The target was the ferredoxin subunit of the naphthalene 1,2-dioxygenase system from Burkholderiales.

Target sequence: MNWIKVASAQELSNDEAKTVNVAGHGVALFRIDDEFFATDSMCTHATALLSEGYIEDGCVECPLHQGRFDVRTGRAMCAPVTVDLRTHTVKREGDDIYVLSPASP

Starting antibody Fv, numbered sequentially along each chain: VH: QVQLQESGPGLVKPSQTLSLTCSFSGFSLSIDKMAVGWIRQPSGKGLEWLAHIRKDDVKKYNPSLKSRLTISKDTSKNQVSLKITSVTAADTAVYFCARLRFSLNALDSWGQGTLVTVSS VL: DIQMTQSTSSLSASVGDRVTITCRASQSVHNALNWYQQKPGKAVKLLIYWANRLQSGVPSRFSGSGSGTDYTLTISSLQQEDFATYFCQQRFEPPYTFGQGTKLEIK

Structure prediction before any mutation:
């Protein structure tokens, strides 16, 4: 429903991530090849923050296990993860990065 | 047994660079999914997270201090270093290093801390 | 930045008392909340991680609870060695901020 400013573009270099609140929802914000992407903050397999994961080739590795997700699509790429991440819509206006808040429950 | 120990200069003059070293044993940043972080505590005040670094050279810095902080590692020596440039009296604190375990999302082993005083 | 508030800076209690220490976050931290114990001359000790999980080697009289913005540390029967300063820390959103601490003193 609403666009929430979550970061300045200068806060992240390529292959970096940070966790942000978006209307009370936990979101991981990624910068990949100068574009910004967003997923749910938690790994779907284990209690782990994906912003602490290793990022390479457009994928993030869960910091607890070898499970990997495609950051752009949220797709679970390998065991032990089997459930895709929910993604969130991101837009950039100049240096400002926005995430579209999810609908209210 | 996991152990961490800080070493530092004790006394630093304003405008100089503060250099700290964390030496650790009982784990390795070269093969483990862990990080080493730095936390400080000014006298009579709370704890402030500064930075952490992991084996794949992923670093995070406290944004309010990022322009003055540099964290680095020497995995062959089991050491992590922190530099803080352009110090002032506000940088006087006890400095701790600690192991971050990602499975816990927590600092599960801390050094004893080392006092650094910034004084002219 | 997410501010962590421990509304009580000092608390007096007797051995055997049940003690509750509170921590409030300015935004939801989604259970990424840890509790630490600090004593003079000793290394800081992790007690609770992920809001309610007990660290290995920590006595079971310690427990954590809460969610969202409101978290508590409980000591079910206070022992002599538990007199210390207790800090919460959120590790959801950097900077990973700490509460100001609650000093638990002998009554």

None of these binders was made or assayed; all structures and binding effects are predictions.

Round 1 combined VH p.His52Tyr + VL p.Tyr96Asp, replacing two residues that were hydrogen-bonded to target Glu52. The pair scored below the start, which remained the working design. No reliable complex was modelled. An aspartate might have repelled the glutamate, but neither mutation was tried alone.

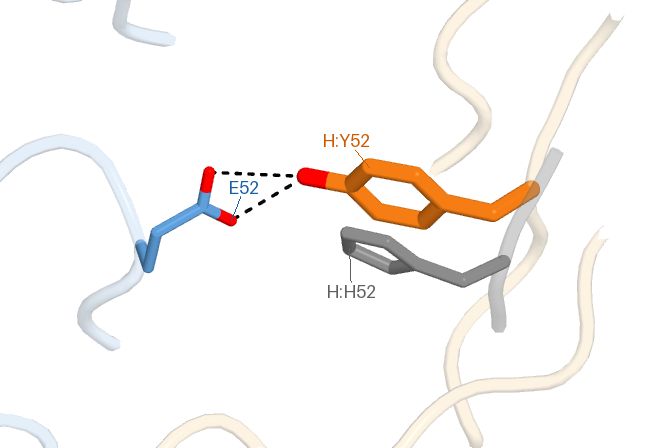
VH p.His52Tyr beside target Glu52, with the old side chain gray, the new one orange and the target blue. These views use one predicted model apiece and draw its polar contacts as dashes; the text follows the consensus of the predictions, so the two can differ.

Round 2 introduced VL p.Glu93Leu in CDR-L3, where the glutamate rested against target Thr19. The variant was predicted to bind much more weakly and was dropped. Its placement on the target was uncertain, so contacts could not explain the loss.

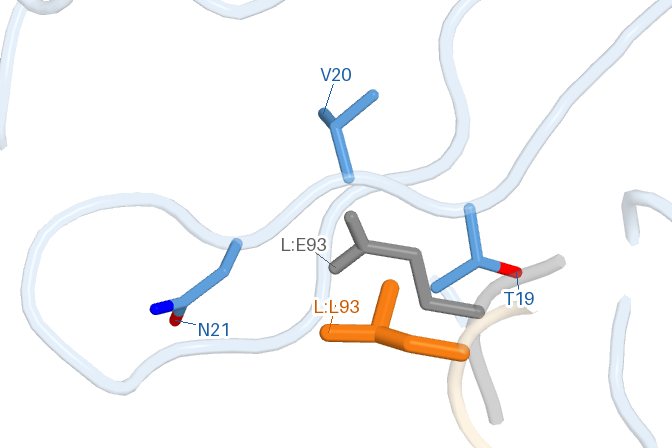
VL p.Glu93Leu with target Thr19, Val20 and Asn21.

In round 3, VH p.Lys60Phe replaced a CDR-H2 lysine that formed a salt bridge with target Glu52 and hydrogen bonds to the backbone of target Ala17 and Ser51. This was predicted to be severely damaging, and lysine stayed. No trustworthy binding geometry emerged, plausibly because a phenyl ring could supply neither the charge nor the hydrogen bonds.

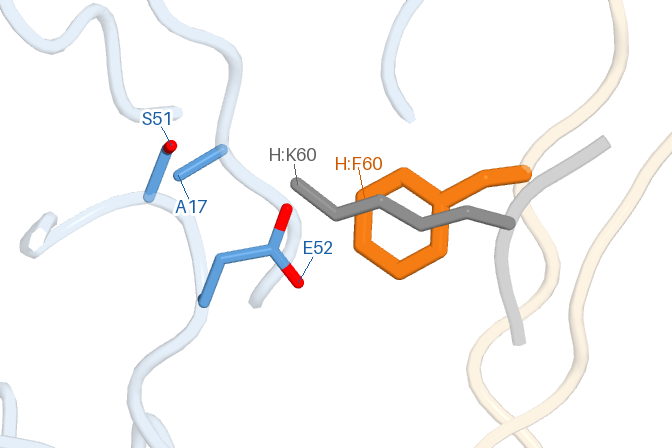
VH p.Lys60Phe with target Ala17, Ser51 and Glu52.

Round 4 made VL p.Pro94Ala at a CDR-L3 proline that grazed target Lys18 and Thr19. It scored above the start and became the working design. Alanine made no lasting contact, but VL Phe92 gained packing against target Asn21, while VH Lys33 lost its hydrogen bond to the backbone of target His65. Removing the proline's constraint may have let the loop settle more comfortably.

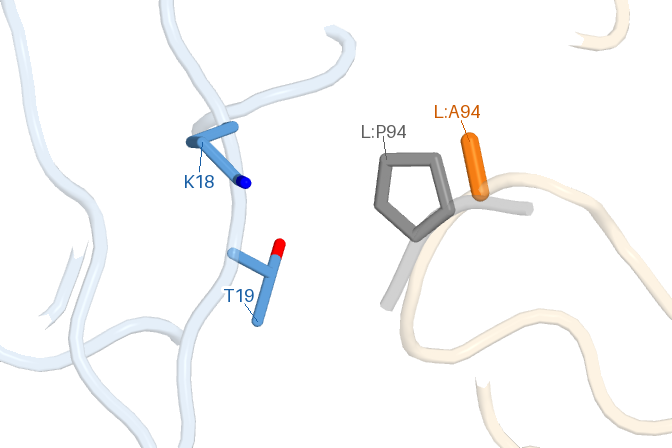
VL p.Pro94Ala near target Lys18 and Thr19.

Round 5 tried VL p.Arg91Lys, at a CDR-L3 arginine salt-bridged to target Glu52. The variant was inferior by the score and was set aside. Lysine kept the bridge, suggesting that arginine's reach or broad, flat charged group mattered beyond charge alone.

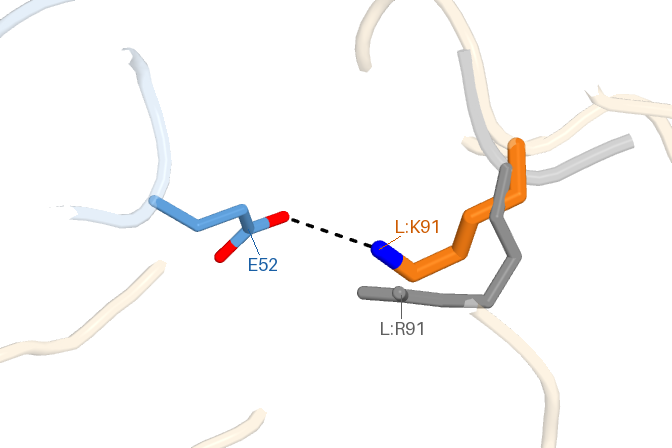
VL p.Arg91Lys beside target Glu52.

Round 6 brought VL p.Glu93Gln. In the working design, this glutamate only brushed target Thr19, Val20 and Asn21. The variant was predicted to bind more tightly and was carried forward. Glutamine lay against target Lys18 and hydrogen-bonded to the backbone of target Thr19. Its amide can donate a hydrogen bond, unlike the side chains of glutamate or leucine, which probably suited this strand.

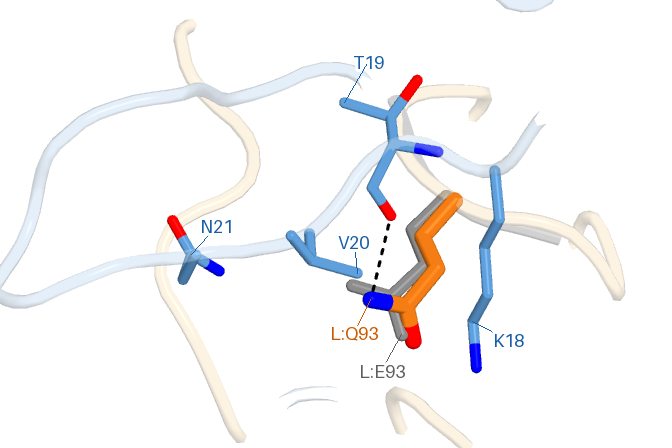
VL p.Glu93Gln along target Lys18, Thr19, Val20 and Asn21.

In round 7, VL p.Trp50Pro replaced the CDR-L2 tryptophan lying against target Met42 and Thr47. It scored below the working design and was discarded. Proline had no persistent contact, although VH Arg54 and VH Phe102 gained packing against target Pro63 and Leu64, respectively. Those gains apparently did not make up for the missing indole surface.

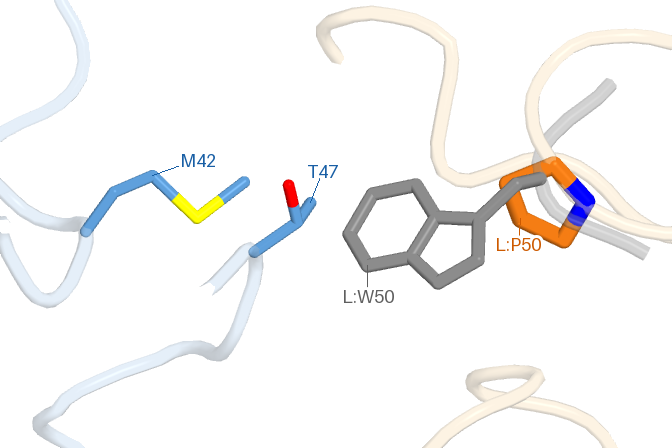
VL p.Trp50Pro with target Met42 and Thr47.

Round 8 paired VH p.Ile31Ala + VH p.Arg101Asp, in CDR-H1 and CDR-H3; neither original residue consistently touched the target. The combination was predicted to be advantageous, and both mutations entered the working design. The new residues also lacked steady contacts, but VH Arg54 now leaned on target Pro63 and VH Lys55 formed a salt bridge with target Glu61. The benefit was probably indirect, through loop positioning, and could not be assigned to either mutation.

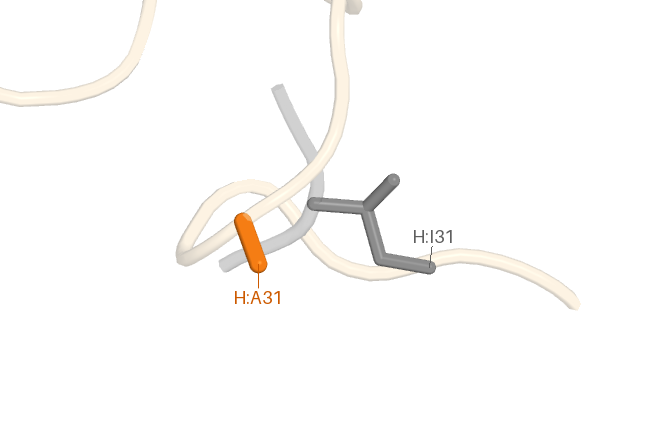
VH p.Ile31Ala, with no target residue near enough to be drawn.

Round 9 joined VH p.Phe102Tyr + VL p.Trp50His. The CDR-H3 phenylalanine sat against target Glu52 and Pro63, and the tryptophan against target Met42 and Thr47. Weaker binding was predicted, and neither mutation was kept. Tyrosine preserved the packing and added a hydrogen bond to target Glu52, whereas histidine only skimmed target Thr47. VH Lys55 also lost its bridge to target Glu61, and VH Asp56 its contact with target Tyr54. Losing tryptophan was a plausible cause, as in round 7, though the tyrosine's effect was not isolated.

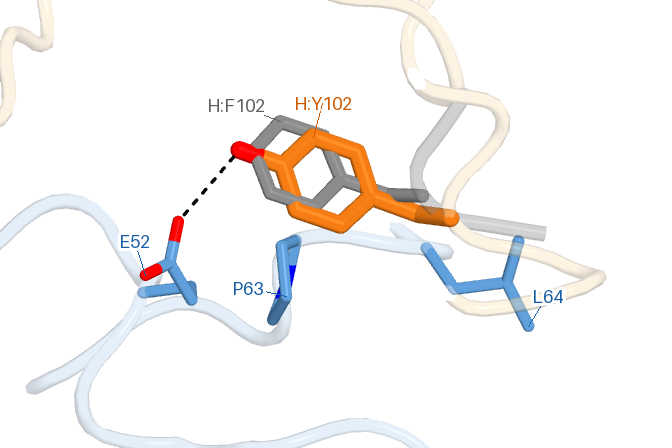
VH p.Phe102Tyr with target Glu52, Pro63 and Leu64.

Round 10 made VH p.Ser103Val, at a CDR-H3 serine in faint contact with target Leu64. It was predicted to be tolerated, with no clear gain, and serine stayed. Valine touched the same leucine just as lightly, suggesting that its extra nonpolar surface went largely unused.

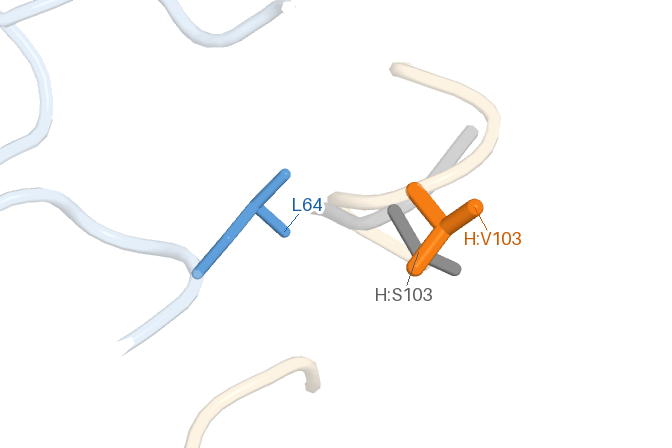
VH p.Ser103Val near target Leu64.

In round 11, VL p.Tyr96Leu replaced the CDR-L3 tyrosine hydrogen-bonded to target Glu52. The result scored far below the working design and was rejected. Leucine made no sustained contact, although VH Asp32 gained a hydrogen bond to target Gln66 and VL Arg91 gained packing against target Glu52. The tyrosine's reach and hydroxyl were likely important, consistent with round 1.

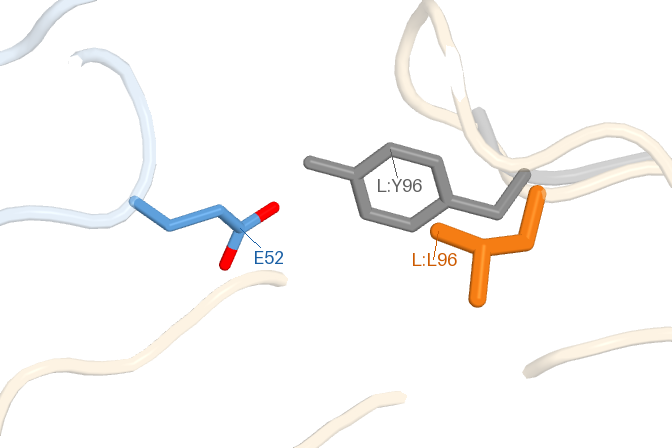
VL p.Tyr96Leu beside target Glu52.

Round 12 tried VH p.Lys55Arg, at the CDR-H2 lysine paired with target Glu61. It scored about level with the working design, which kept lysine. Arginine formed the same salt bridge, so either positive side chain seemed adequate here, in contrast to VL position 91.

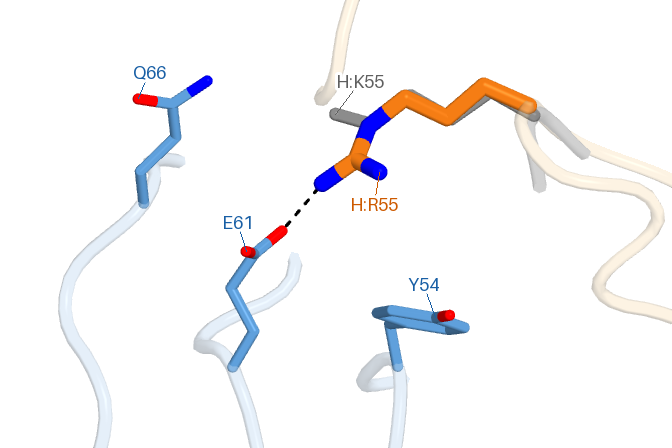
VH p.Lys55Arg with target Tyr54, Glu61 and Gln66.

Round 13 combined VH p.Arg54Gln + VL p.Phe92His. The arginine hydrogen-bonded to the backbone of target Glu52 and touched target Pro63. The phenylalanine covered target Thr19, Val20, Asn21 and Gly26, with its own backbone bonded to that threonine. By the score, the pair was inferior, and it was dropped. Both backbone hydrogen bonds survived, but glutamine lost the proline contact, and histidine packed only against target Thr19 while hydrogen-bonding to target Asn21. Reduced packing at either site may have been responsible.

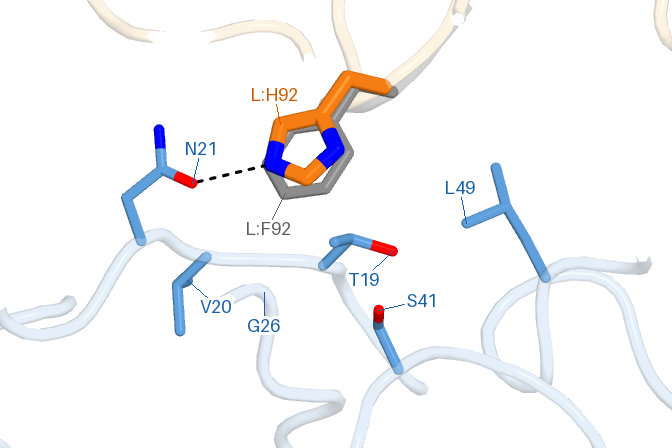
VL p.Phe92His among target Thr19, Val20, Asn21, Gly26, Ser41 and Leu49.

Round 14 reversed a CDR-H2 charge with VH p.Asp56Arg, where aspartate rested on target Tyr54. Predicted binding was essentially unchanged, and aspartate was retained. Arginine kept that contact and bridged to target Glu61, but VH Lys55 lost its own bridge. Like charges also drew close, the new arginine to target Arg68 and VH Asp32 to target Glu61. Gains and costs probably cancelled.

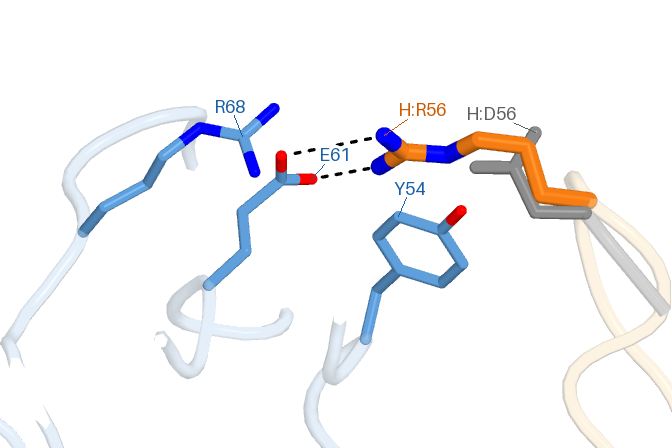
VH p.Asp56Arg with target Tyr54, Glu61 and Arg68.

Round 15 paired VH p.Phe102Val + VL p.Gln93Phe. The original phenylalanine contacted target Glu52 and Pro63; the glutamine lay against target Lys18 and Thr19 and bonded to the latter's backbone. The variant was predicted to bind far more weakly and was not adopted. Valine retained only the proline contact, while VL Phe93 covered target Thr19, Val20 and Asn21 without the hydrogen bond. VL Ser28 and His30 lost their hydrogen bonds to target Asn21, and VL Trp50 lost contact with target Met42. These losses apparently outweighed new packing of VL Gln27 against target Asn21 and VL Phe92 against target Leu49, though the two mutations' shares could not be separated.

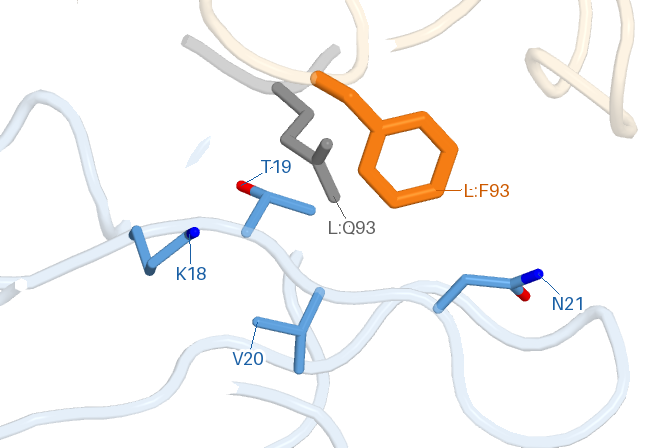
VL p.Gln93Phe along target Lys18, Thr19, Val20 and Asn21.

The best design overall was the working design from round 8, carrying VH p.Ile31Ala + VH p.Arg101Asp + VL p.Glu93Gln + VL p.Pro94Ala. It scored far above the start, and its interface was modelled with confidence.

Final sequences: VH: QVQLQESGPGLVKPSQTLSLTCSFSGFSLSADKMAVGWIRQPSGKGLEWLAHIRKDDVKKYNPSLKSRLTISKDTSKNQVSLKITSVTAADTAVYFCARLDFSLNALDSWGQGTLVTVSS VL: DIQMTQSTSSLSASVGDRVTITCRASQSVHNALNWYQQKPGKAVKLLIYWANRLQSGVPSRFSGSGSGTDYTLTISSLQQEDFATYFCQQRFQAPYTFGQGTKLEIK

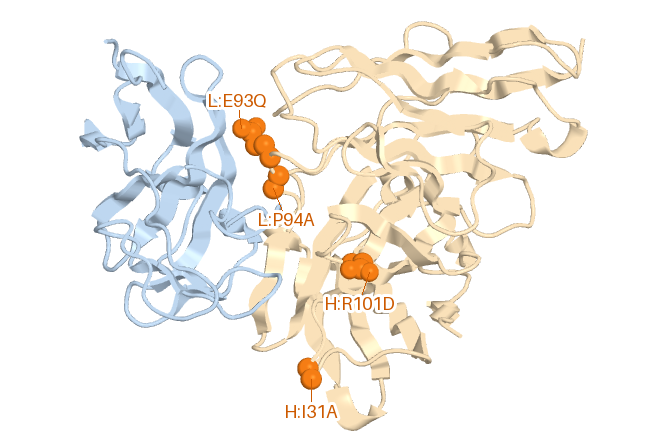
The final complex, with the target pale blue, the binder pale orange and the side chains that differ from the start as orange spheres.

The predictions favored a binder that surrounded target Glu52 with positive charge and hydrogen-bond donors: arginine rather than lysine at VL 91, tyrosine at VL 96, and lysine at VH 60, which in the final model bonded to nearby target backbone and packed against the glutamate. VH His52, Arg54 and Phe102 completed this cluster, though each was changed only alongside another mutation.

Along target Lys18 to Asn21, the predictions preferred glutamine at VL 93 and alanine over proline at VL 94, with VL Phe92 supplying aromatic packing and CDR-L1 supplying hydrogen bonds. Target Met42 and Thr47 were best served by the large ring of VL Trp50, while target Glu61 accepted lysine or arginine at VH 55. VH Ala31 and Asp101 were favored as a pair despite lacking steady contacts. The changes to avoid, by these predictions, were nonpolar replacements at VH 60, VL 93 or VL 96 and smaller residues at VL 50.